User: The target is holo-[acyl-carrier-protein] synthase from Bacillales: MIYGIGIDIQEITQFEEILHRQQDRFLRRIFTDQELSYCSRYNSPAQHLAARWAVKEAFLKAAGTGLRGGYRLADLEVSNLPSGKPELILHGQVREDMERAGVNVYISLSHSGDYAAGQVVLWTTVSVSCPCTG

The starting design is a 73-residue minibinder: NEEERLAEKLISLLRELKEEDSDDTFYKILAVAQEMYDNGYREAVLKIAEEFLKESDTDEIAFVIQRAKSAKN

The two are predicted to dock like this:
């Protein structure tokens, strides 16, 4: 059963300005070292960072707490499998909360033209078993 | 009023970040700014953050502005 759903769209030029300033401390508040390393392999890292930010925003919308839940953006790590398929790896408090709630996270992201998009689906298995079994 | 209360809190946190630049203070700023634009006070966030940007041109303040401009709530 769907536990939550979120989508976010980001204008890539917003991230071009951030990258132009080259402030590593700021970027490391938002992105993990692995995310930054992955995105830096591209000629235009901004669109890849924008997509990851869109996924992080989409997650916060799907979870319903926003940043008021005490989550850190670097704890929402977008990683790519060897196939290229993206996944969201949760760390810290957000990982513990999602595990406690029995919630699985599924993501998609893309960029085209001036925009990047991220989508998150939070999913839980709904049991239809009668409580009296057992 | 609630807008004024949140605006004063945002201003206080932005001053604190300038003095002690901590991750905790940064995330508190993002949380308050989010509460403000979720409640229809997006223009107040922009006005406050743009004033601080004139005094301290940091990526943290620019990011607050960019998030507020992107908010469609």
């Amino acid at each position: 059963m769907i536990y939550g759903i979120g989508i976010d769209i980001q204008e890539i030029t917003q991230f071009e300005e951030i990258l132009h300033r080259q402030q590593d401390r700021f970027l490391r508040r938002i992105f993990t070292d692995q995310e930054l390393s992955y995105c830096s392999r591209y000629n235009s890292p901004a669109q890849h960072l924008a997509a990851r930010w869109a996924v992080k925003e989409a997650f916060l919308k799907a979870a319903g707490t926003g940043l008021r839940g005490g989550y850190r953006l670097a704890d929402l790590e977008v990683s790519n499998l060897p196939s290229g398929k993206p996944e969201l790896i949760l760390h810290g408090q957000v990982r513990e909360d999602m595990e406690r709630a029995g919630v699985n996270v599924y993501i998609s992201l893309s960029h085209s033209g001036d925009y990047a998009a991220g989508q998150v689906v939070l999913w839980t298995t709904v049991s239809v078993s009668c409580p009296c079994t057992g | 009023n609630e807008e004024e209360r949140l605006a004063e809190k945002l201003i206080s946190l932005l001053r604190e970040l300038k003095e002690e630049d901590s991750d905790d203070t940064f995330y508190k700023i993002l949380a308050v700014a989010q509460e403000m634009y979720d409640n229809g006070y997006r223009e107040a966030v922009l006005k406050i953050a743009e004033e601080f940007l004139k005094e301290s041109d940091t990526d943290e303040i620019a990011f607050v502005i960019q998030r507020a401009k992107s908010a469609k709530n």

How does it sit?

Reply: All structures and binding effects here are computed from models, not measured. The binder docks mainly through helices 2 and 4. Its Phe63 lies against target Phe26, Ile30 and Trp53, while its Asp21, Asp23 and Glu60 form salt bridges with target Arg29. This design is the first reference, the running best on which each round builds.

User: What do the binder mutations Y27R and F63M do?

Reply: They are predicted to be severely damaging. In the reference, Tyr27 on helix 2 hydrogen-bonds to the backbone of target Arg29 and Leu73, and Phe63 on helix 4 covers a hydrophobic patch. The mutant has no reliable pose, and either change could be responsible.

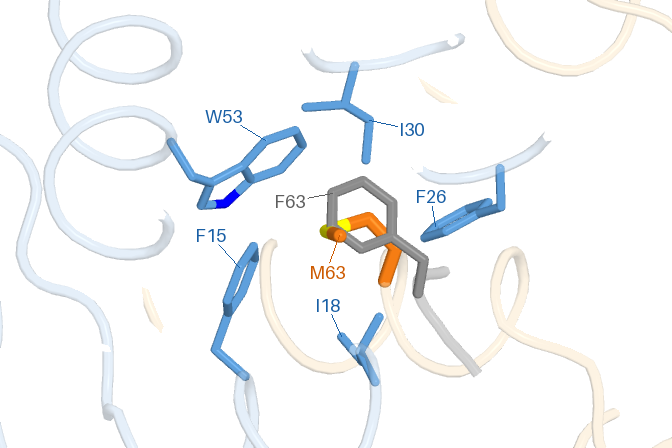
F63M near target Phe26, Ile30 and Trp53, with the old side chain gray, the new one orange and target residues blue. These views use one predicted model apiece and draw its polar contacts as dashes; the text follows the consensus of the predictions, so the two can differ.

User: And L17F, A62Q and S70N?

Reply: This design is predicted to bind better and becomes the reference. None of the old residues touches the target steadily. Now Phe17 on helix 1 rests against target Arg29, while on helix 4 Asn70 grazes target Gln10 and Gln62 finds no lasting partner. Aromatic rings suit arginine, but this round isolates no single mutation.

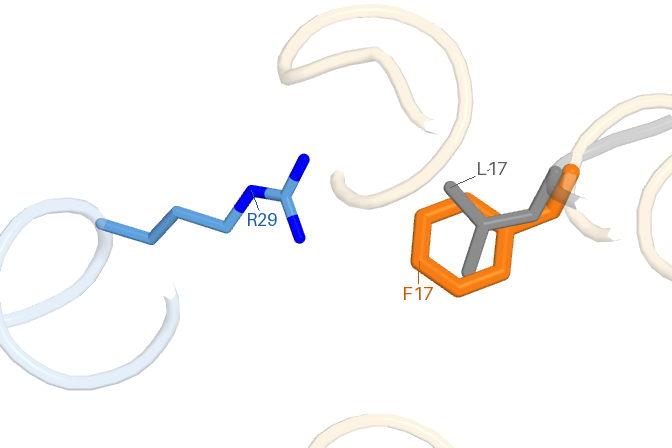
L17F beside target Arg29.

User: What about F63I, R67L and N70L?

Reply: They are predicted to impair binding. The pose shifts, and binder Leu70 gains broad hydrophobic contact. However, Ile63 keeps only target Phe26 of its former partners, and the salt bridges from binder Arg67 to target Glu57 and binder Asp24 to target Arg72 disappear. The new packing apparently cannot compensate.

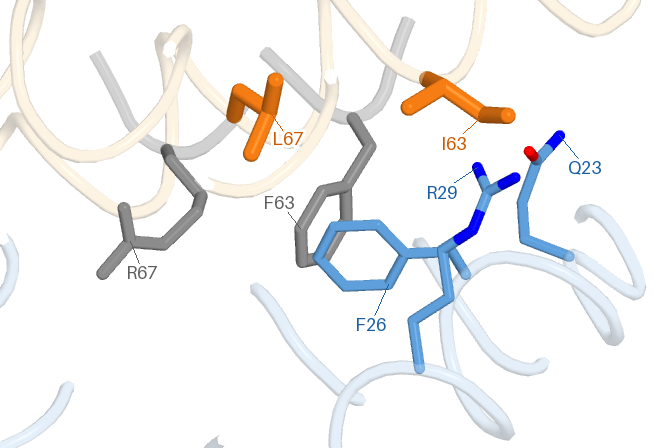
F63I and R67L near target Phe26, with the old binder laid onto the new pose.

User: How do D21Y, L30R and E35R fare?

Reply: They are predicted to destabilize the complex greatly, leaving no dependable pose. In the reference, loop residue Asp21 pairs with target Arg25 and Arg29, while Leu30 and Glu35 on helix 2 touch target Leu67 and Arg68, respectively. Extra positive charge may suit this arginine-rich surface poorly.

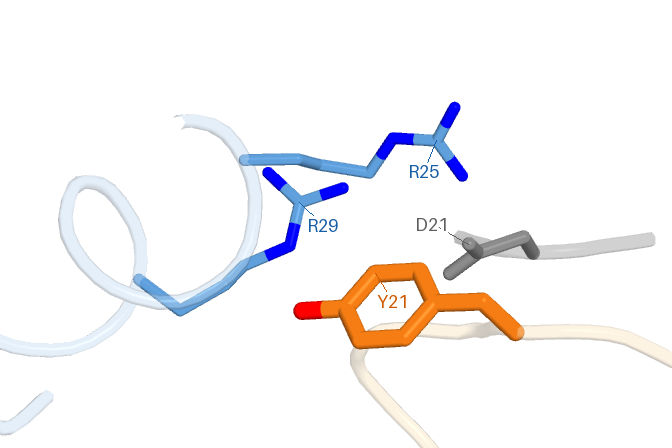
D21Y beside target Arg25 and Arg29.

User: And D21Q alone?

Reply: It is predicted to be tolerated, with about the same binding, so the reference stays. Both salt bridges go, but Gln21 keeps a backbone hydrogen bond with target Arg29 and binder Ser22 adds another, perhaps offsetting the loss.

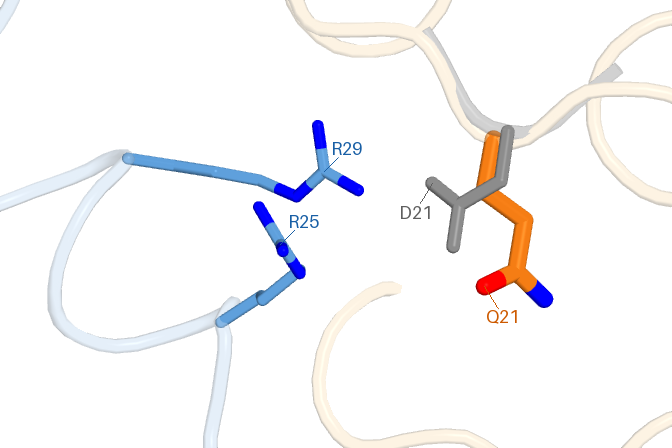
D21Q with target Arg25 and Arg29.

User: What does E60K do?

Reply: The mutant is predicted to bind far worse. Glu60 on helix 4 touches target Phe26 and pairs with target Arg29; with lysine, no convincing pose emerges. Reversing the charge probably turns attraction into repulsion.

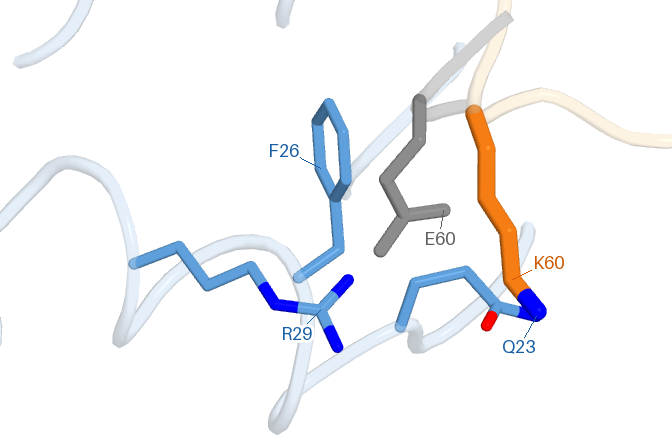
E60K near target Phe26 and Arg29.

User: What about F17I, F26Y and F63Y?

Reply: Together they are predicted to be highly damaging, and the binder's placement becomes uncertain. The reference's Phe17 and Phe26 both lean on target Arg29. A hydroxyl may be unwelcome in the hydrophobic surroundings of binder position 63, though the three effects cannot be separated.

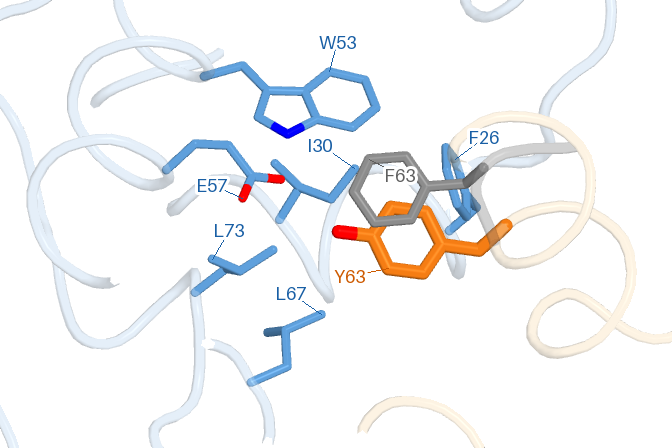
F63Y among target Phe26, Ile30, Trp53 and Leu73.

User: And D59A with E60D?

Reply: The pair is predicted to stabilize the complex and is carried forward. On helix 4, Ala59 gives up a salt bridge to target Arg21 but still meets target Ile18, Gln23 and Phe26, adding a backbone hydrogen bond with that glutamine. Asp60 preserves the bridge to target Arg29. Smaller side chains may fit more comfortably here.

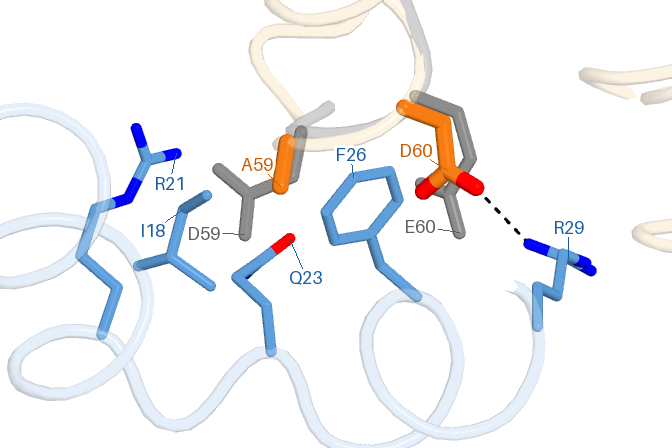
D59A and E60D near target Arg21, Gln23, Phe26 and Arg29.

User: What happens with A59L, D60Y and F63Y?

Reply: They are predicted to impair binding sharply. Leu59 loses the backbone bond with target Gln23, and Tyr60 replaces the salt bridge to target Arg29 with a hydrogen bond. Tyr63 hydrogen-bonds to target Trp53 and Glu57 but leaves target Phe26, Ile30 and Leu73. These new bonds seem a poor trade for charge pairing and hydrophobic burial.

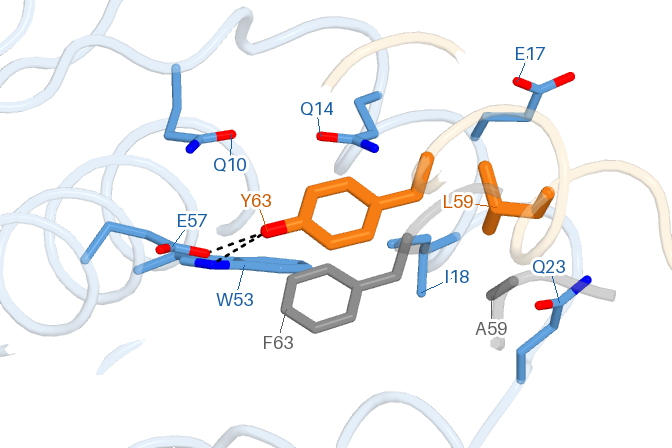
F63Y and A59L with target Ile18, Gln23, Trp53 and Glu57.

User: How about Y27V and Q34K?

Reply: This variant is predicted to bind much worse. Both original helix 2 residues hydrogen-bond to the target's backbone, Tyr27 at Arg29 and Leu73, and Gln34 at Leu67. Val27 merely touches target Leu67, and Lys34 has no steady partner, so those lost bonds plausibly matter.

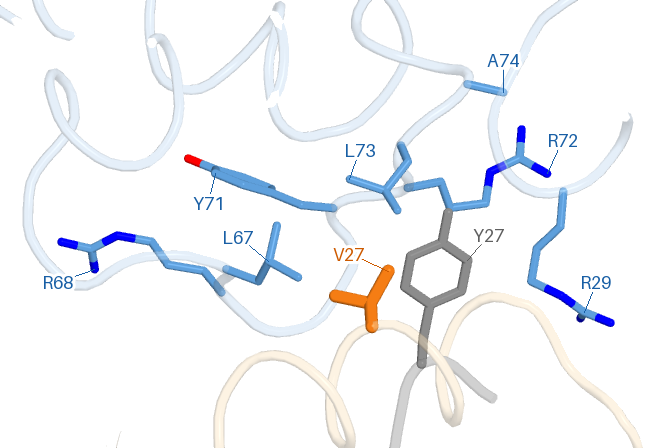
Y27V near target Arg29, Leu67, Arg72 and Leu73.

User: And Q66L?

Reply: It is predicted to be strongly advantageous and joins the reference. Gln66 on helix 4 only brushes target Gln14, whereas leucine nestles against target Gln14, Phe15, Ile18 and Trp53. A nonpolar side chain likely extends the buried patch around binder Phe63.

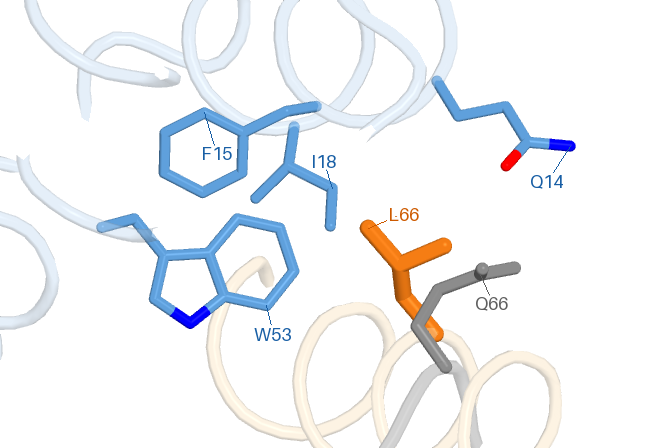
Q66L among target Gln14, Phe15, Ile18 and Trp53.

User: What do F17L and D21N do?

Reply: They are predicted to destabilize the complex. Leu17 loses the ring's contact with target Arg29. Asn21 hydrogen-bonds to that arginine but forms no salt bridge with it or target Arg25. Since neutral Gln21 is tolerated in an earlier reference, the missing ring may matter more, but neither mutation is isolated.

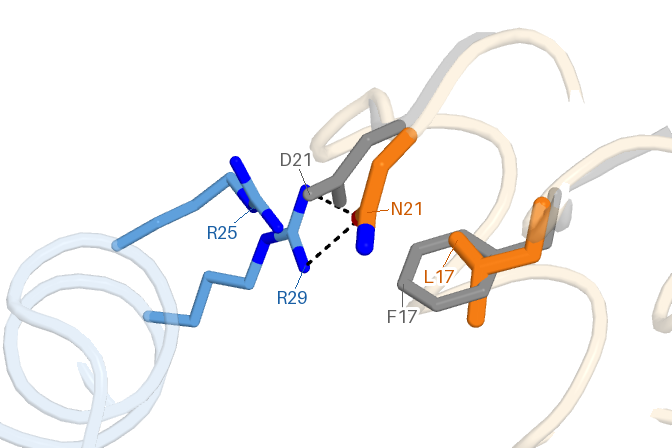
D21N and F17L beside target Arg25 and Arg29.

User: What about N70D?

Reply: The design is predicted to bind worse. In this reference, Asn70 hydrogen-bonds to target Gln10, while aspartate only skims target Gln10 and Trp53. The amide's ability to donate a hydrogen bond may be what counts.

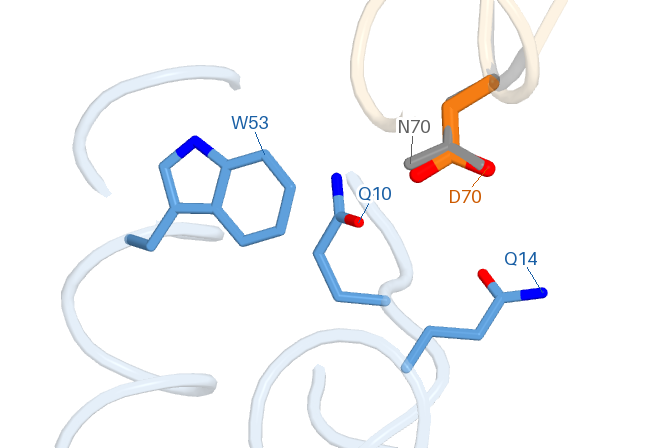
N70D near target Gln10 and Trp53.

User: And R67E?

Reply: This mutation is predicted to be very damaging. Arg67 on helix 4 forms a salt bridge with target Glu57. Glutamate gains a hydrogen bond to target Trp53 but brings two negative charges together, and their repulsion probably dominates.

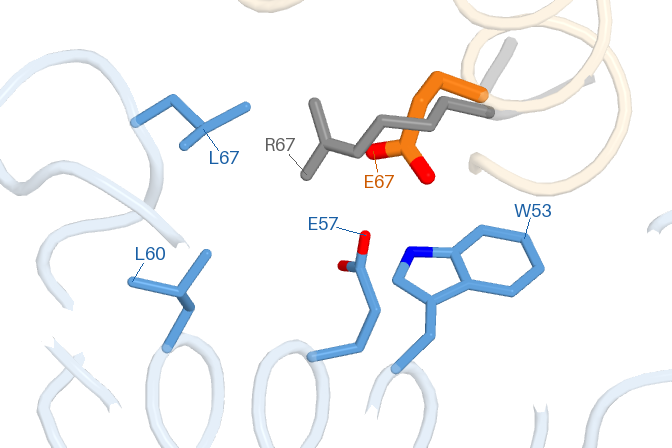
R67E beside target Trp53 and Glu57.

User: How does F17W fare?

Reply: It is predicted to impair binding. Binder Phe17 lies against target Arg29, which tryptophan hardly contacts. Being aromatic seems insufficient, perhaps because the larger ring cannot settle in the same place.

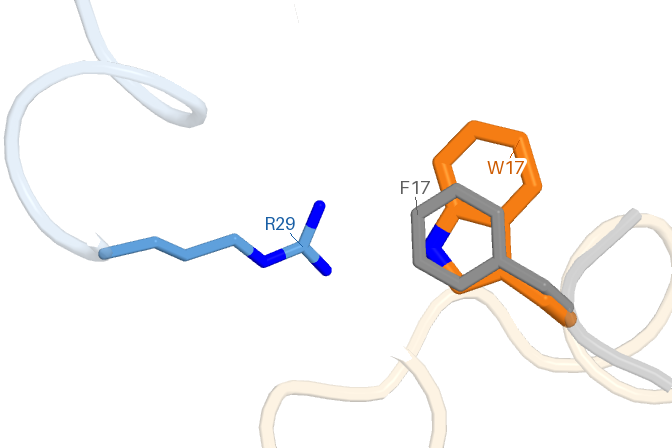
F17W beside target Arg29.

User: And D21W?

Reply: That variant is predicted to bind worse. The salt bridges to target Arg25 and Arg29 vanish, leaving backbone hydrogen bonds from binder Trp21 and Ser22 to the latter. The tolerated Gln21 shows the same pattern, so the contacts do not explain the difference.

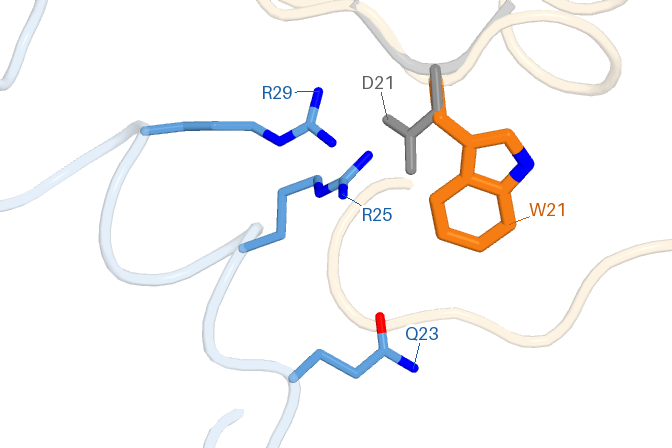
D21W near target Arg25 and Arg29.

User: What does A59F do?

Reply: It is predicted to destabilize the complex severely. Phe59 reaches target Ile18 but loses contact with target Arg21 and the backbone bond with target Gln23. Binder Gln62 and Phe63 also lose contacts, suggesting that the bulk disturbs how helix 4 sits.

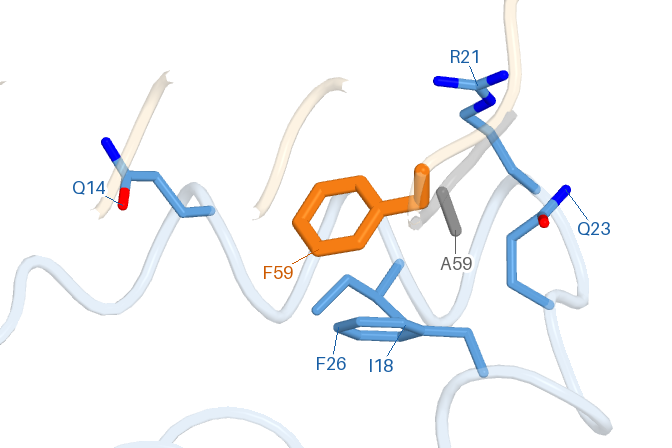
A59F among target Ile18, Arg21, Gln23 and Phe26.

User: Which design is best overall?

Reply: The one carrying L17F, D59A, E60D, A62Q, Q66L and S70N, which has a confidently modelled interface and is predicted to bind far better than the start: NEEERLAEKLISLLREFKEEDSDDTFYKILAVAQEMYDNGYREAVLKIAEEFLKESDTADIQFVILRAKNAKN

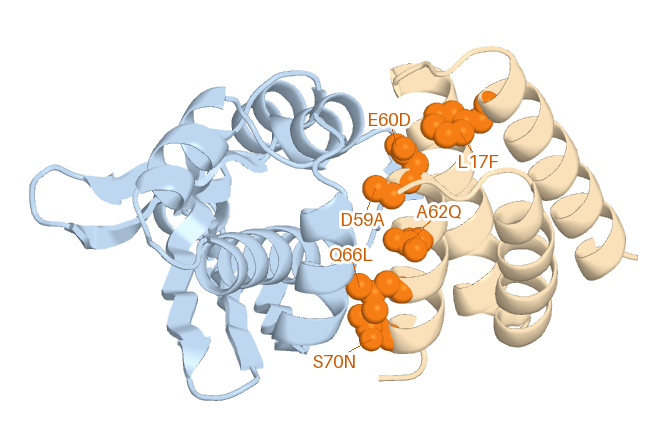
The final complex, with the target pale blue, the binder pale orange and side chains that differ from the start as orange spheres.

User: What does this target want from a binder?

Reply: The predictions favor a hydrophobic center on helix 4, with Phe63 and Leu66 covering the patch around target Phe15 and Trp53. Leu66 is the clearest single gain. Around that center they favor matched charges: an acid at binder position 60 for target Arg29, and Arg67 for target Glu57. They also favor the binder's small Ala59, the ring of Phe17 and the amide of Asn70. Binder Tyr27 and Gln34 bond to the target's backbone, although their value, like that of Phe63, is inferred from combined mutations.

The changes to avoid in the binder are charge reversal at 60 or 67, bulk at 59, tryptophan at 17 or 21, aspartate at 70 and, probably, replacing Phe63.